Biochemist: The target is a type II toxin-antitoxin system VapC family toxin from the Bacteroidota/Chlorobiota group.

Target sequence: MSGKRYLLDTNAIILLLRGSKELSKLLTSAEWVGISVVSKLEFLSFRDISQSDKNLFSNFLEKINVLGLHSHDQLLLDLIVRIRTEKSLKLPDAIIAATAINNQATLVSNDKSFSGVTSLNIISNSDDLIVN

Starting minibinder: MPRRSRPELLAELFRKIGEYYEAAARGASERRLRRILREIEALLREAERAGMPEILIVAFTFFVRSAERALEEARRRQ

Structural biologist: All structures and binding effects here are inferred by computation, not observed.

Biochemist: The first round is L56F. In helix 3, binder Leu56 rests against target Ser24 and Thr28. How does it rate?

Structural biologist: Very harmful, most likely. No reliable pose emerges, perhaps because the ring is too bulky there.

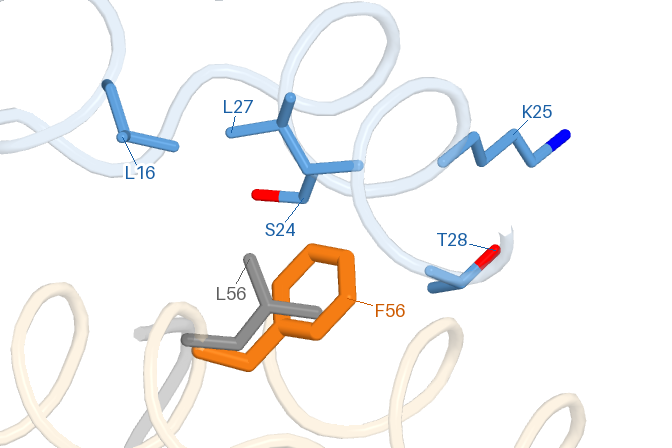
L56F is overlaid on the parent pose near target Ser24 and Thr28, with the old side chain gray, the new orange and target residues blue. In every panel, a dashed line is a polar contact in that particular model; only those that persist from model to model count as bonds in the text.

Biochemist: Binder loop residue Pro53 touches target Thr28. In helix 3, Phe62 meets target Leu17, Leu56 and Phe57, while Ser66 grazes Asp53 and Leu56. Does P53E+F62L+S66W reduce affinity?

Structural biologist: Yes, predicted affinity plunges, and the placement is uncertain. Losing the ring from that hydrophobic patch may contribute.

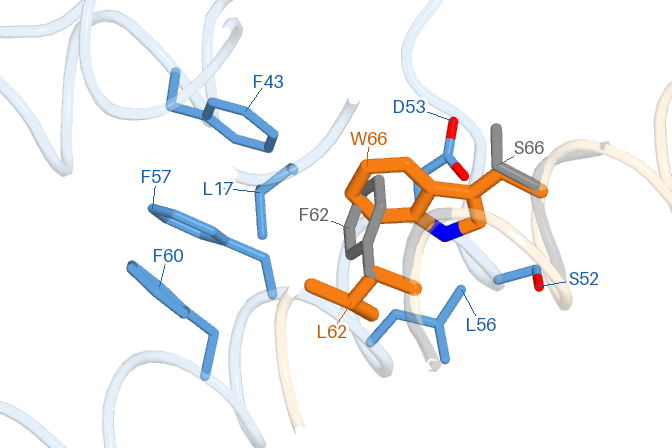
F62L+S66W is overlaid on the parent pose near target Leu17, Leu56 and Phe57.

Biochemist: L10F+F62Q+S66N also alters binder Leu10, in helix 1 against target Lys25. Is it bad news?

Structural biologist: Yes, modelled binding suffers badly, with no dependable pose. Polar glutamine plausibly suits Phe62's patch poorly.

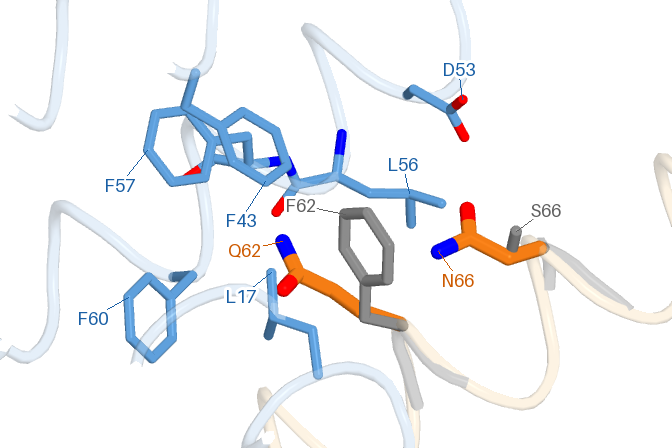
F62Q+S66N is overlaid on the parent pose near target Leu17, Asp53 and Phe57.

Biochemist: Rate G18N+I55L+F60Y. Binder Gly18 has no steady partner, Ile55 nestles against target Val33, Phe60 and Ile64, and binder Phe60 skims Gly19 and Ser24.

Structural biologist: Very harmful, most likely. Without a trustworthy pose, contacts cannot explain why.

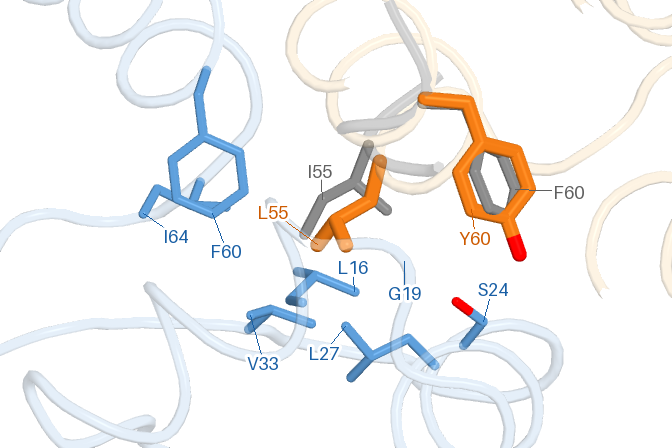
I55L+F60Y is overlaid on the parent pose near target Ser24, Val33 and Ile64.

Biochemist: Binder Phe14, in helix 1, lies against target Ser20, Lys21 and Ser24. Does F14H reduce affinity?

Structural biologist: No, it greatly raises predicted affinity, and this becomes the parent sequence. His14 keeps the Lys21 contact, and binder Arg69 gains a hydrogen bond to target Ser50. A smaller, polar ring may better suit this polar surface.

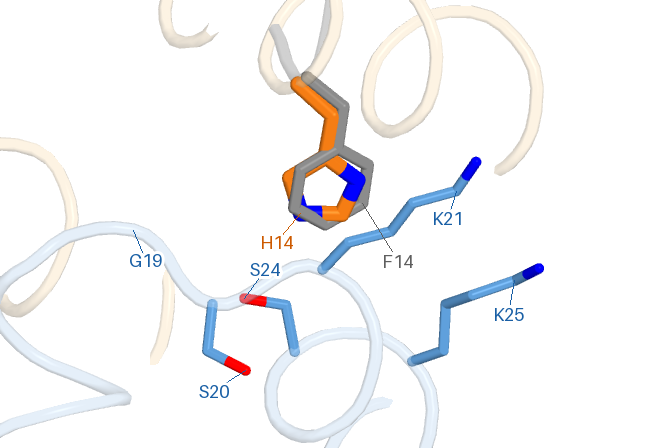
F14H appears beside target Ser20, Lys21 and Ser24.

Biochemist: Binder Tyr21, in helix 1, hydrogen-bonds to target Arg18's backbone, Phe63 leans on that arginine, and Phe62 occupies its hydrophobic patch. Is Y21W+F62R+F63D bad news?

Structural biologist: Yes, predicted binding collapses. The binder docks differently: Trp21 has no steady partner, Arg62 bonds to the backbone of target Leu27 and Ala30, and Asp63 pairs with target Lys63. Charges probably fit the original site badly.

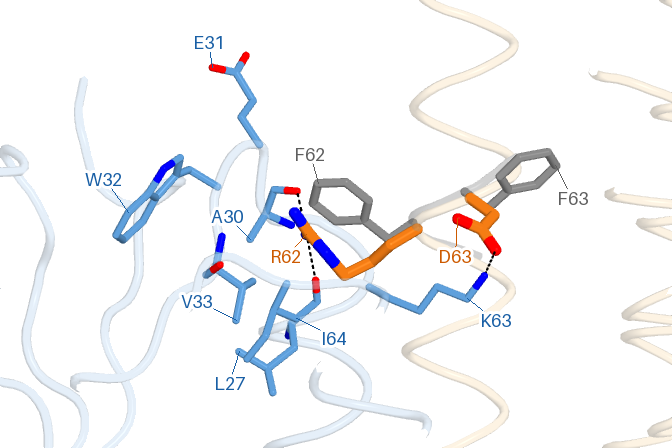
F62R+F63D appears near target Leu27, Ala30 and Lys63, with the old binder overlaid on the new pose.

Biochemist: Rate I55L+L56F+V58I, three helix 3 substitutions. Binder Val58 contacts target Asn59, Phe60 and Lys63.

Structural biologist: Very harmful, most likely. Ile58 keeps those partners and Phe56 adds target Leu27, but Leu55 loses Val33 and Ile64, and binder Leu10 and Pro53 lose their contacts. Crowding could be responsible.

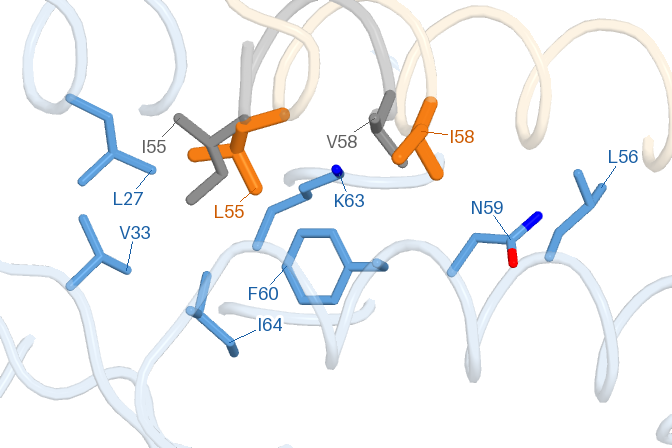
I55L+V58I appears beside target Val33, Phe60 and Ile64.

Biochemist: Does F63Q alone, replacing the helix 3 ring against target Arg18, reduce affinity?

Structural biologist: Yes, in the prediction. Gln63 moves to target Leu17 and Gly19. Despite new packing elsewhere, binder Tyr21's hydrogen bond and Glu54's salt bridge to target Lys63 disappear. The ring may steady the binder against Arg18.

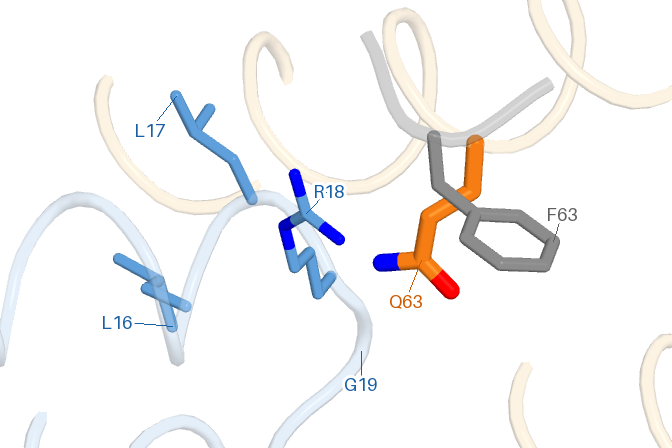
F63Q appears beside target Leu17, Arg18 and Gly19.

Biochemist: Binder Leu10 now touches target Ser24 and Lys25, and Ala59, in helix 3, meets Leu16. Is L10F+A59N bad news?

Structural biologist: Yes, computed binding falls steeply. Phe10 adds target Lys21 and Thr28, and Asn59 hydrogen-bonds to Ser24, but binder Ile55 leaves target Val33 and Phe60. Asparagine may be too large or polar here, though it is not isolated.

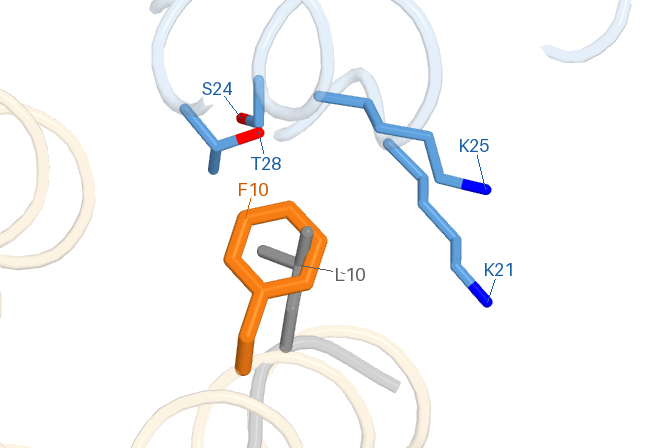
L10F appears beside target Lys21, Ser24, Lys25 and Thr28.

Biochemist: Rate I55V+V58G, which trims the two binder side chains against target Phe60.

Structural biologist: Beneficial, most likely, and both enter the parent sequence. Val55 keeps isoleucine's partners and adds target Leu27, while Gly58 only brushes Phe60 and Lys63. Less bulk may let the helix settle better.

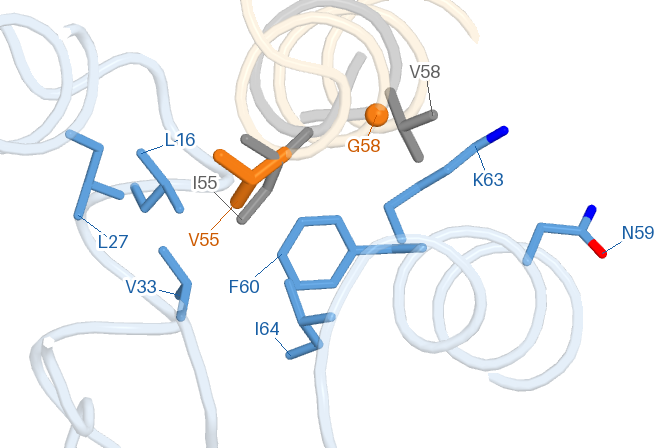
I55V+V58G appears beside target Leu27, Val33, Phe60 and Ile64.

Biochemist: Binder His14 now touches target Lys21 and hydrogen-bonds to Ser24, while Tyr21 bonds to Arg18 and touches Ile130. Does H14E+Y21I reduce affinity?

Structural biologist: Yes, sharply, in the model. The pose shifts, Glu14 meets target Ile130, Ile21 has no steady partner, and binder Phe63 leaves Arg18. Isoleucine's side chain cannot hydrogen-bond, which may matter.

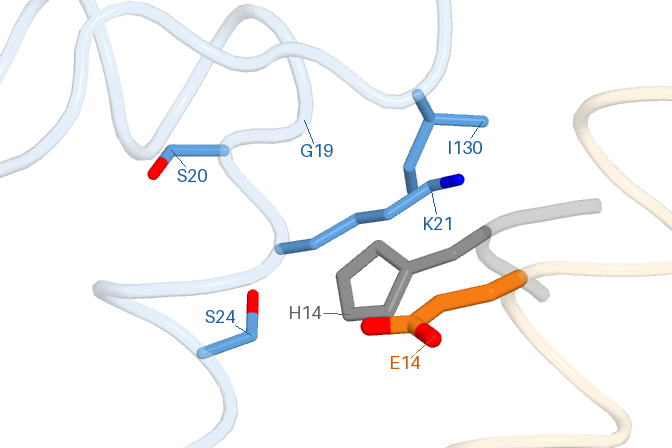
H14E appears with target Lys21, Ser24 and Ile130.

Biochemist: H14E+Y21I+E54K also reverses binder Glu54, the helix 3 salt-bridge partner of target Lys63. Bad news?

Structural biologist: Yes, predicted binding suffers heavily. Glu14 stays by target Lys21 and Lys54 by Lys63, but the salt bridge goes, and binder positions 21 and 63 again lose Arg18. Like charges may add to the cost.

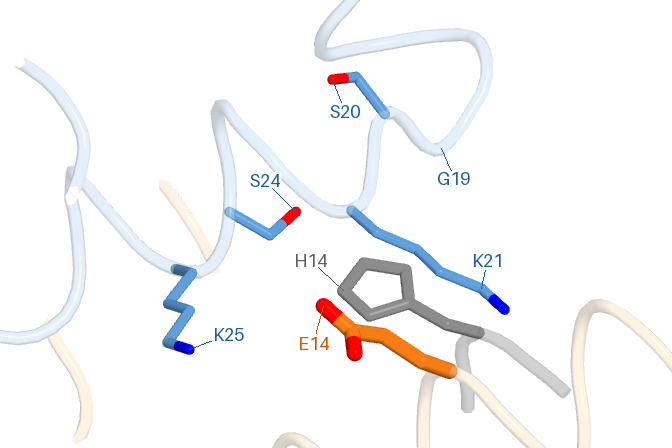
H14E appears beside target Ser20, Lys21 and Ser24.

Biochemist: Rate H14E by itself.

Structural biologist: Neutral, most likely, so the parent sequence stays. Glu14 keeps target Lys21 without the Ser24 hydrogen bond. That points to Y21I, alone or in combination, behind the previous two losses.

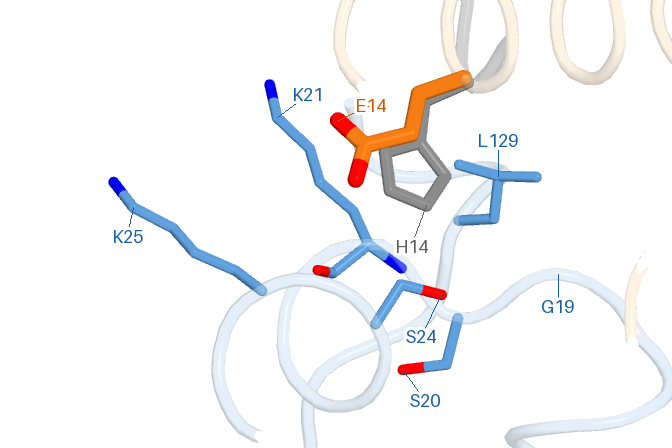
H14E appears near target Gly19, Lys21 and Ser24.

Biochemist: Does L10V, shortening the binder side chain against target Ser24 and Lys25, reduce affinity?

Structural biologist: Yes, predicted affinity drops. Val10 touches only Ser24, although binder His14 gains a bond to target Gly19's backbone. Valine seems too short to reach Lys25.

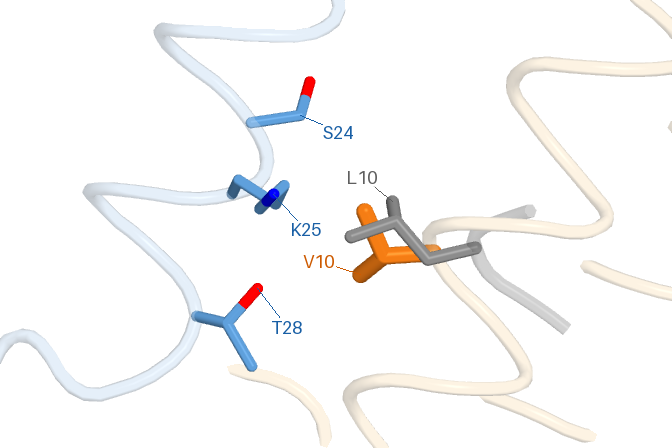
L10V appears beside target Ser24, Lys25 and Thr28.

Biochemist: Y21K+P53S+F62Y alters the binder's contacts with target Arg18, Thr28 and the Leu17 patch. Is that bad news?

Structural biologist: No, it is predicted to be neutral, and is not kept. Ser53 loses Thr28 and binder Glu54 loses its salt bridge, but Lys21 still bonds to Arg18's backbone and Tyr62 keeps phenylalanine's partners. Preserving a donor and a ring may suffice.

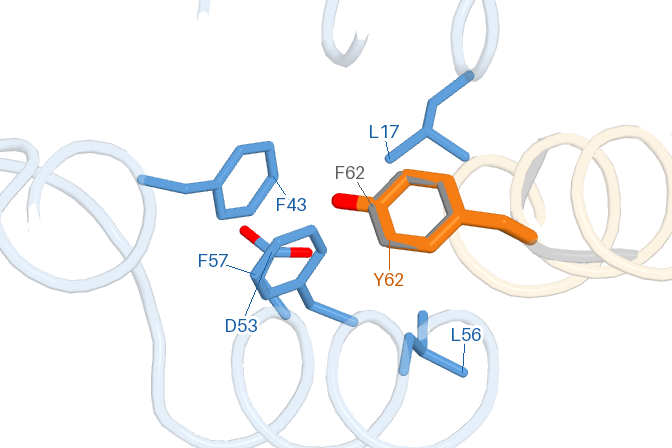
F62Y appears beside target Leu17, Leu56 and Phe57.

Biochemist: Rate L10F+Y21E, at the binder positions facing target Lys25 and Arg18.

Structural biologist: Harmful, most likely. Phe10 again broadens its contact, but Glu21 hardly reaches Arg18. Glutamate cannot donate a hydrogen bond to the backbone, a plausible cause.

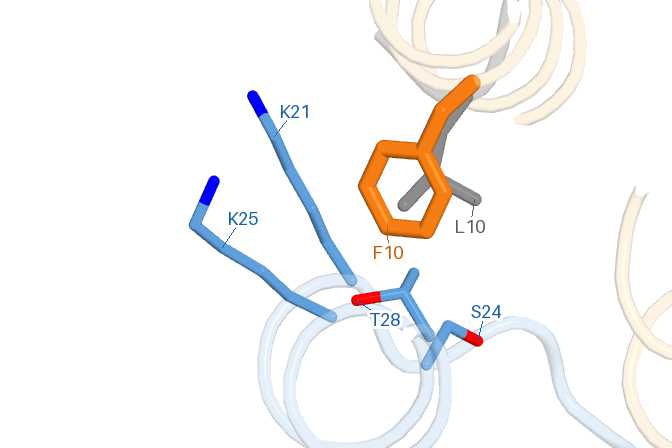
L10F appears against target Lys21, Ser24, Lys25 and Thr28.

Biochemist: Binder Leu10 touches target Ser24 and Lys25, binder Phe60 skims Ser24, and Phe62 sits on the Leu17 patch. Does L10F+F60Y+F62Y reduce affinity?

Structural biologist: No, it raises predicted affinity, and all three join the parent sequence. Phe10 adds target Lys21 and Thr28, the tyrosines keep their predecessors' contacts, and binder His14 switches its hydrogen bond from Ser24 to Gly19's backbone. Broader packing may help, but no substitution earns sole credit.

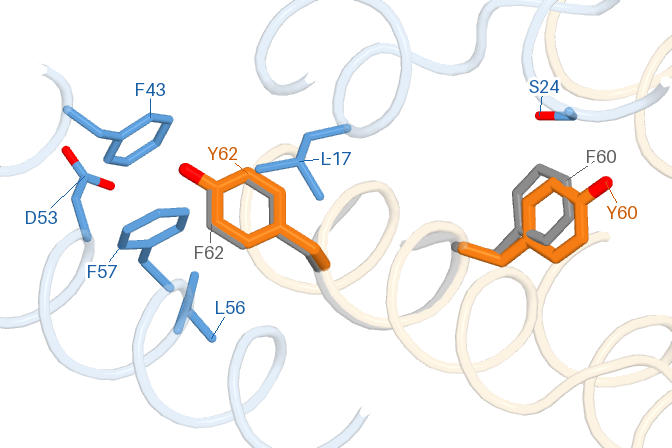
F60Y+F62Y appears near target Leu17, Ser24, Leu56 and Phe57.

Biochemist: F10L+Y62G+S66D removes two of those rings and puts a charge where binder Ser66 grazes target Leu56. Bad news?

Structural biologist: Yes, modelled binding falls drastically, with no credible pose. Glycine presumably leaves the hydrophobic patch uncovered.

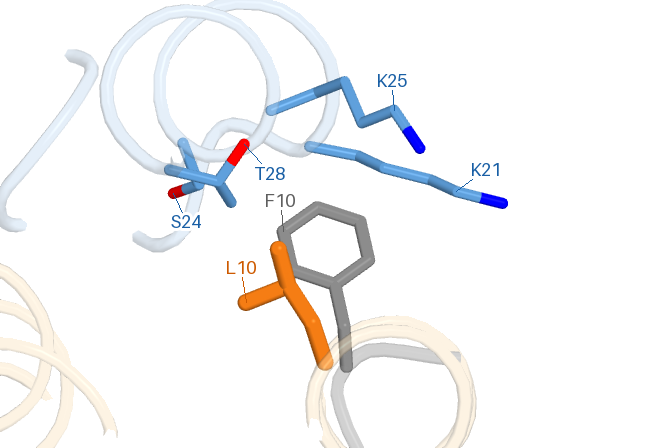
F10L is overlaid on the parent pose near target Lys21, Lys25 and Thr28.

Biochemist: Rate H14E now that binder His14 touches target Lys21 and bonds to Gly19's backbone.

Structural biologist: Very harmful, most likely, and no convincing pose forms. The same substitution was neutral earlier, so context matters: this parent may depend on the Gly19 bond, which glutamate probably cannot replace.

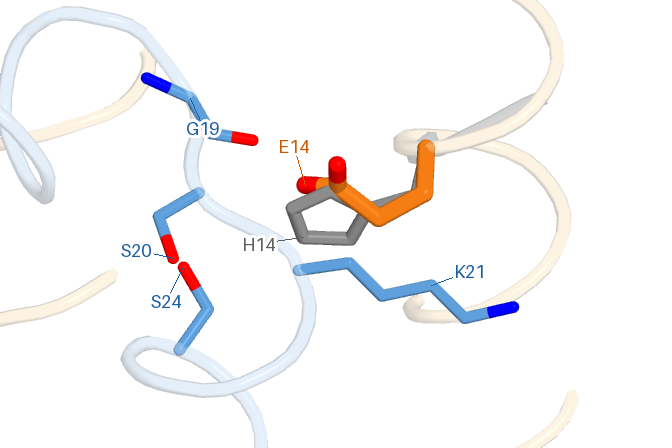
H14E is overlaid on the parent pose near target Gly19 and Lys21.

Biochemist: Which design is best overall?

Structural biologist: The one carrying L10F+F14H+I55V+V58G+F60Y+F62Y. It has a confidently modelled interface and far stronger predicted binding than the start.

Its sequence is: MPRRSRPELFAELHRKIGEYYEAAARGASERRLRRILREIEALLREAERAGMPEVLIGAYTYFVRSAERALEEARRRQ

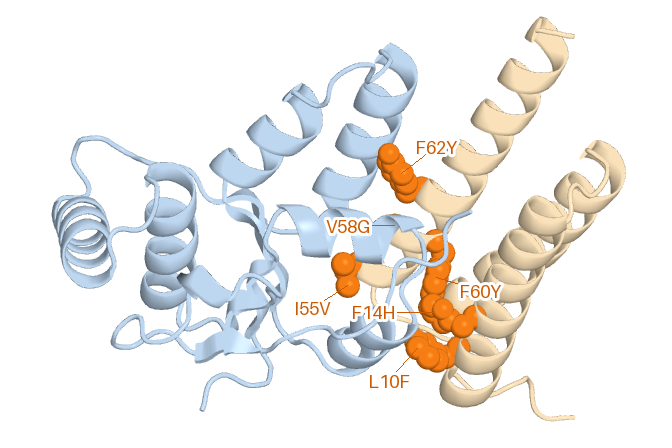
The final complex shows the target in pale blue, the binder in pale orange and the changed side chains as orange spheres.

Biochemist: What does this target want from a binder?

Structural biologist: On binder helix 1, the predictions favor phenylalanine or leucine at 10 to reach target Lys25, histidine at 14 beside Gly19 and Lys21, and a hydrogen-bond donor at 21 for Arg18's backbone.

On helix 3, they favor compact residues: valine at 55 against target Leu27, Val33, Phe60 and Ile64, together with glycine at 58, leucine at 56 and alanine at 59. Position 62 prefers phenylalanine or tyrosine over the Leu17 patch, and 63 phenylalanine against Arg18. Binder Glu54's salt bridge appears less essential.

They disfavor valine at 10, glutamate at 14 in the final design, extra bulk across 55 to 59, and losing the donor at 21 or the rings at 62 and 63, though much of that evidence comes from combined substitutions.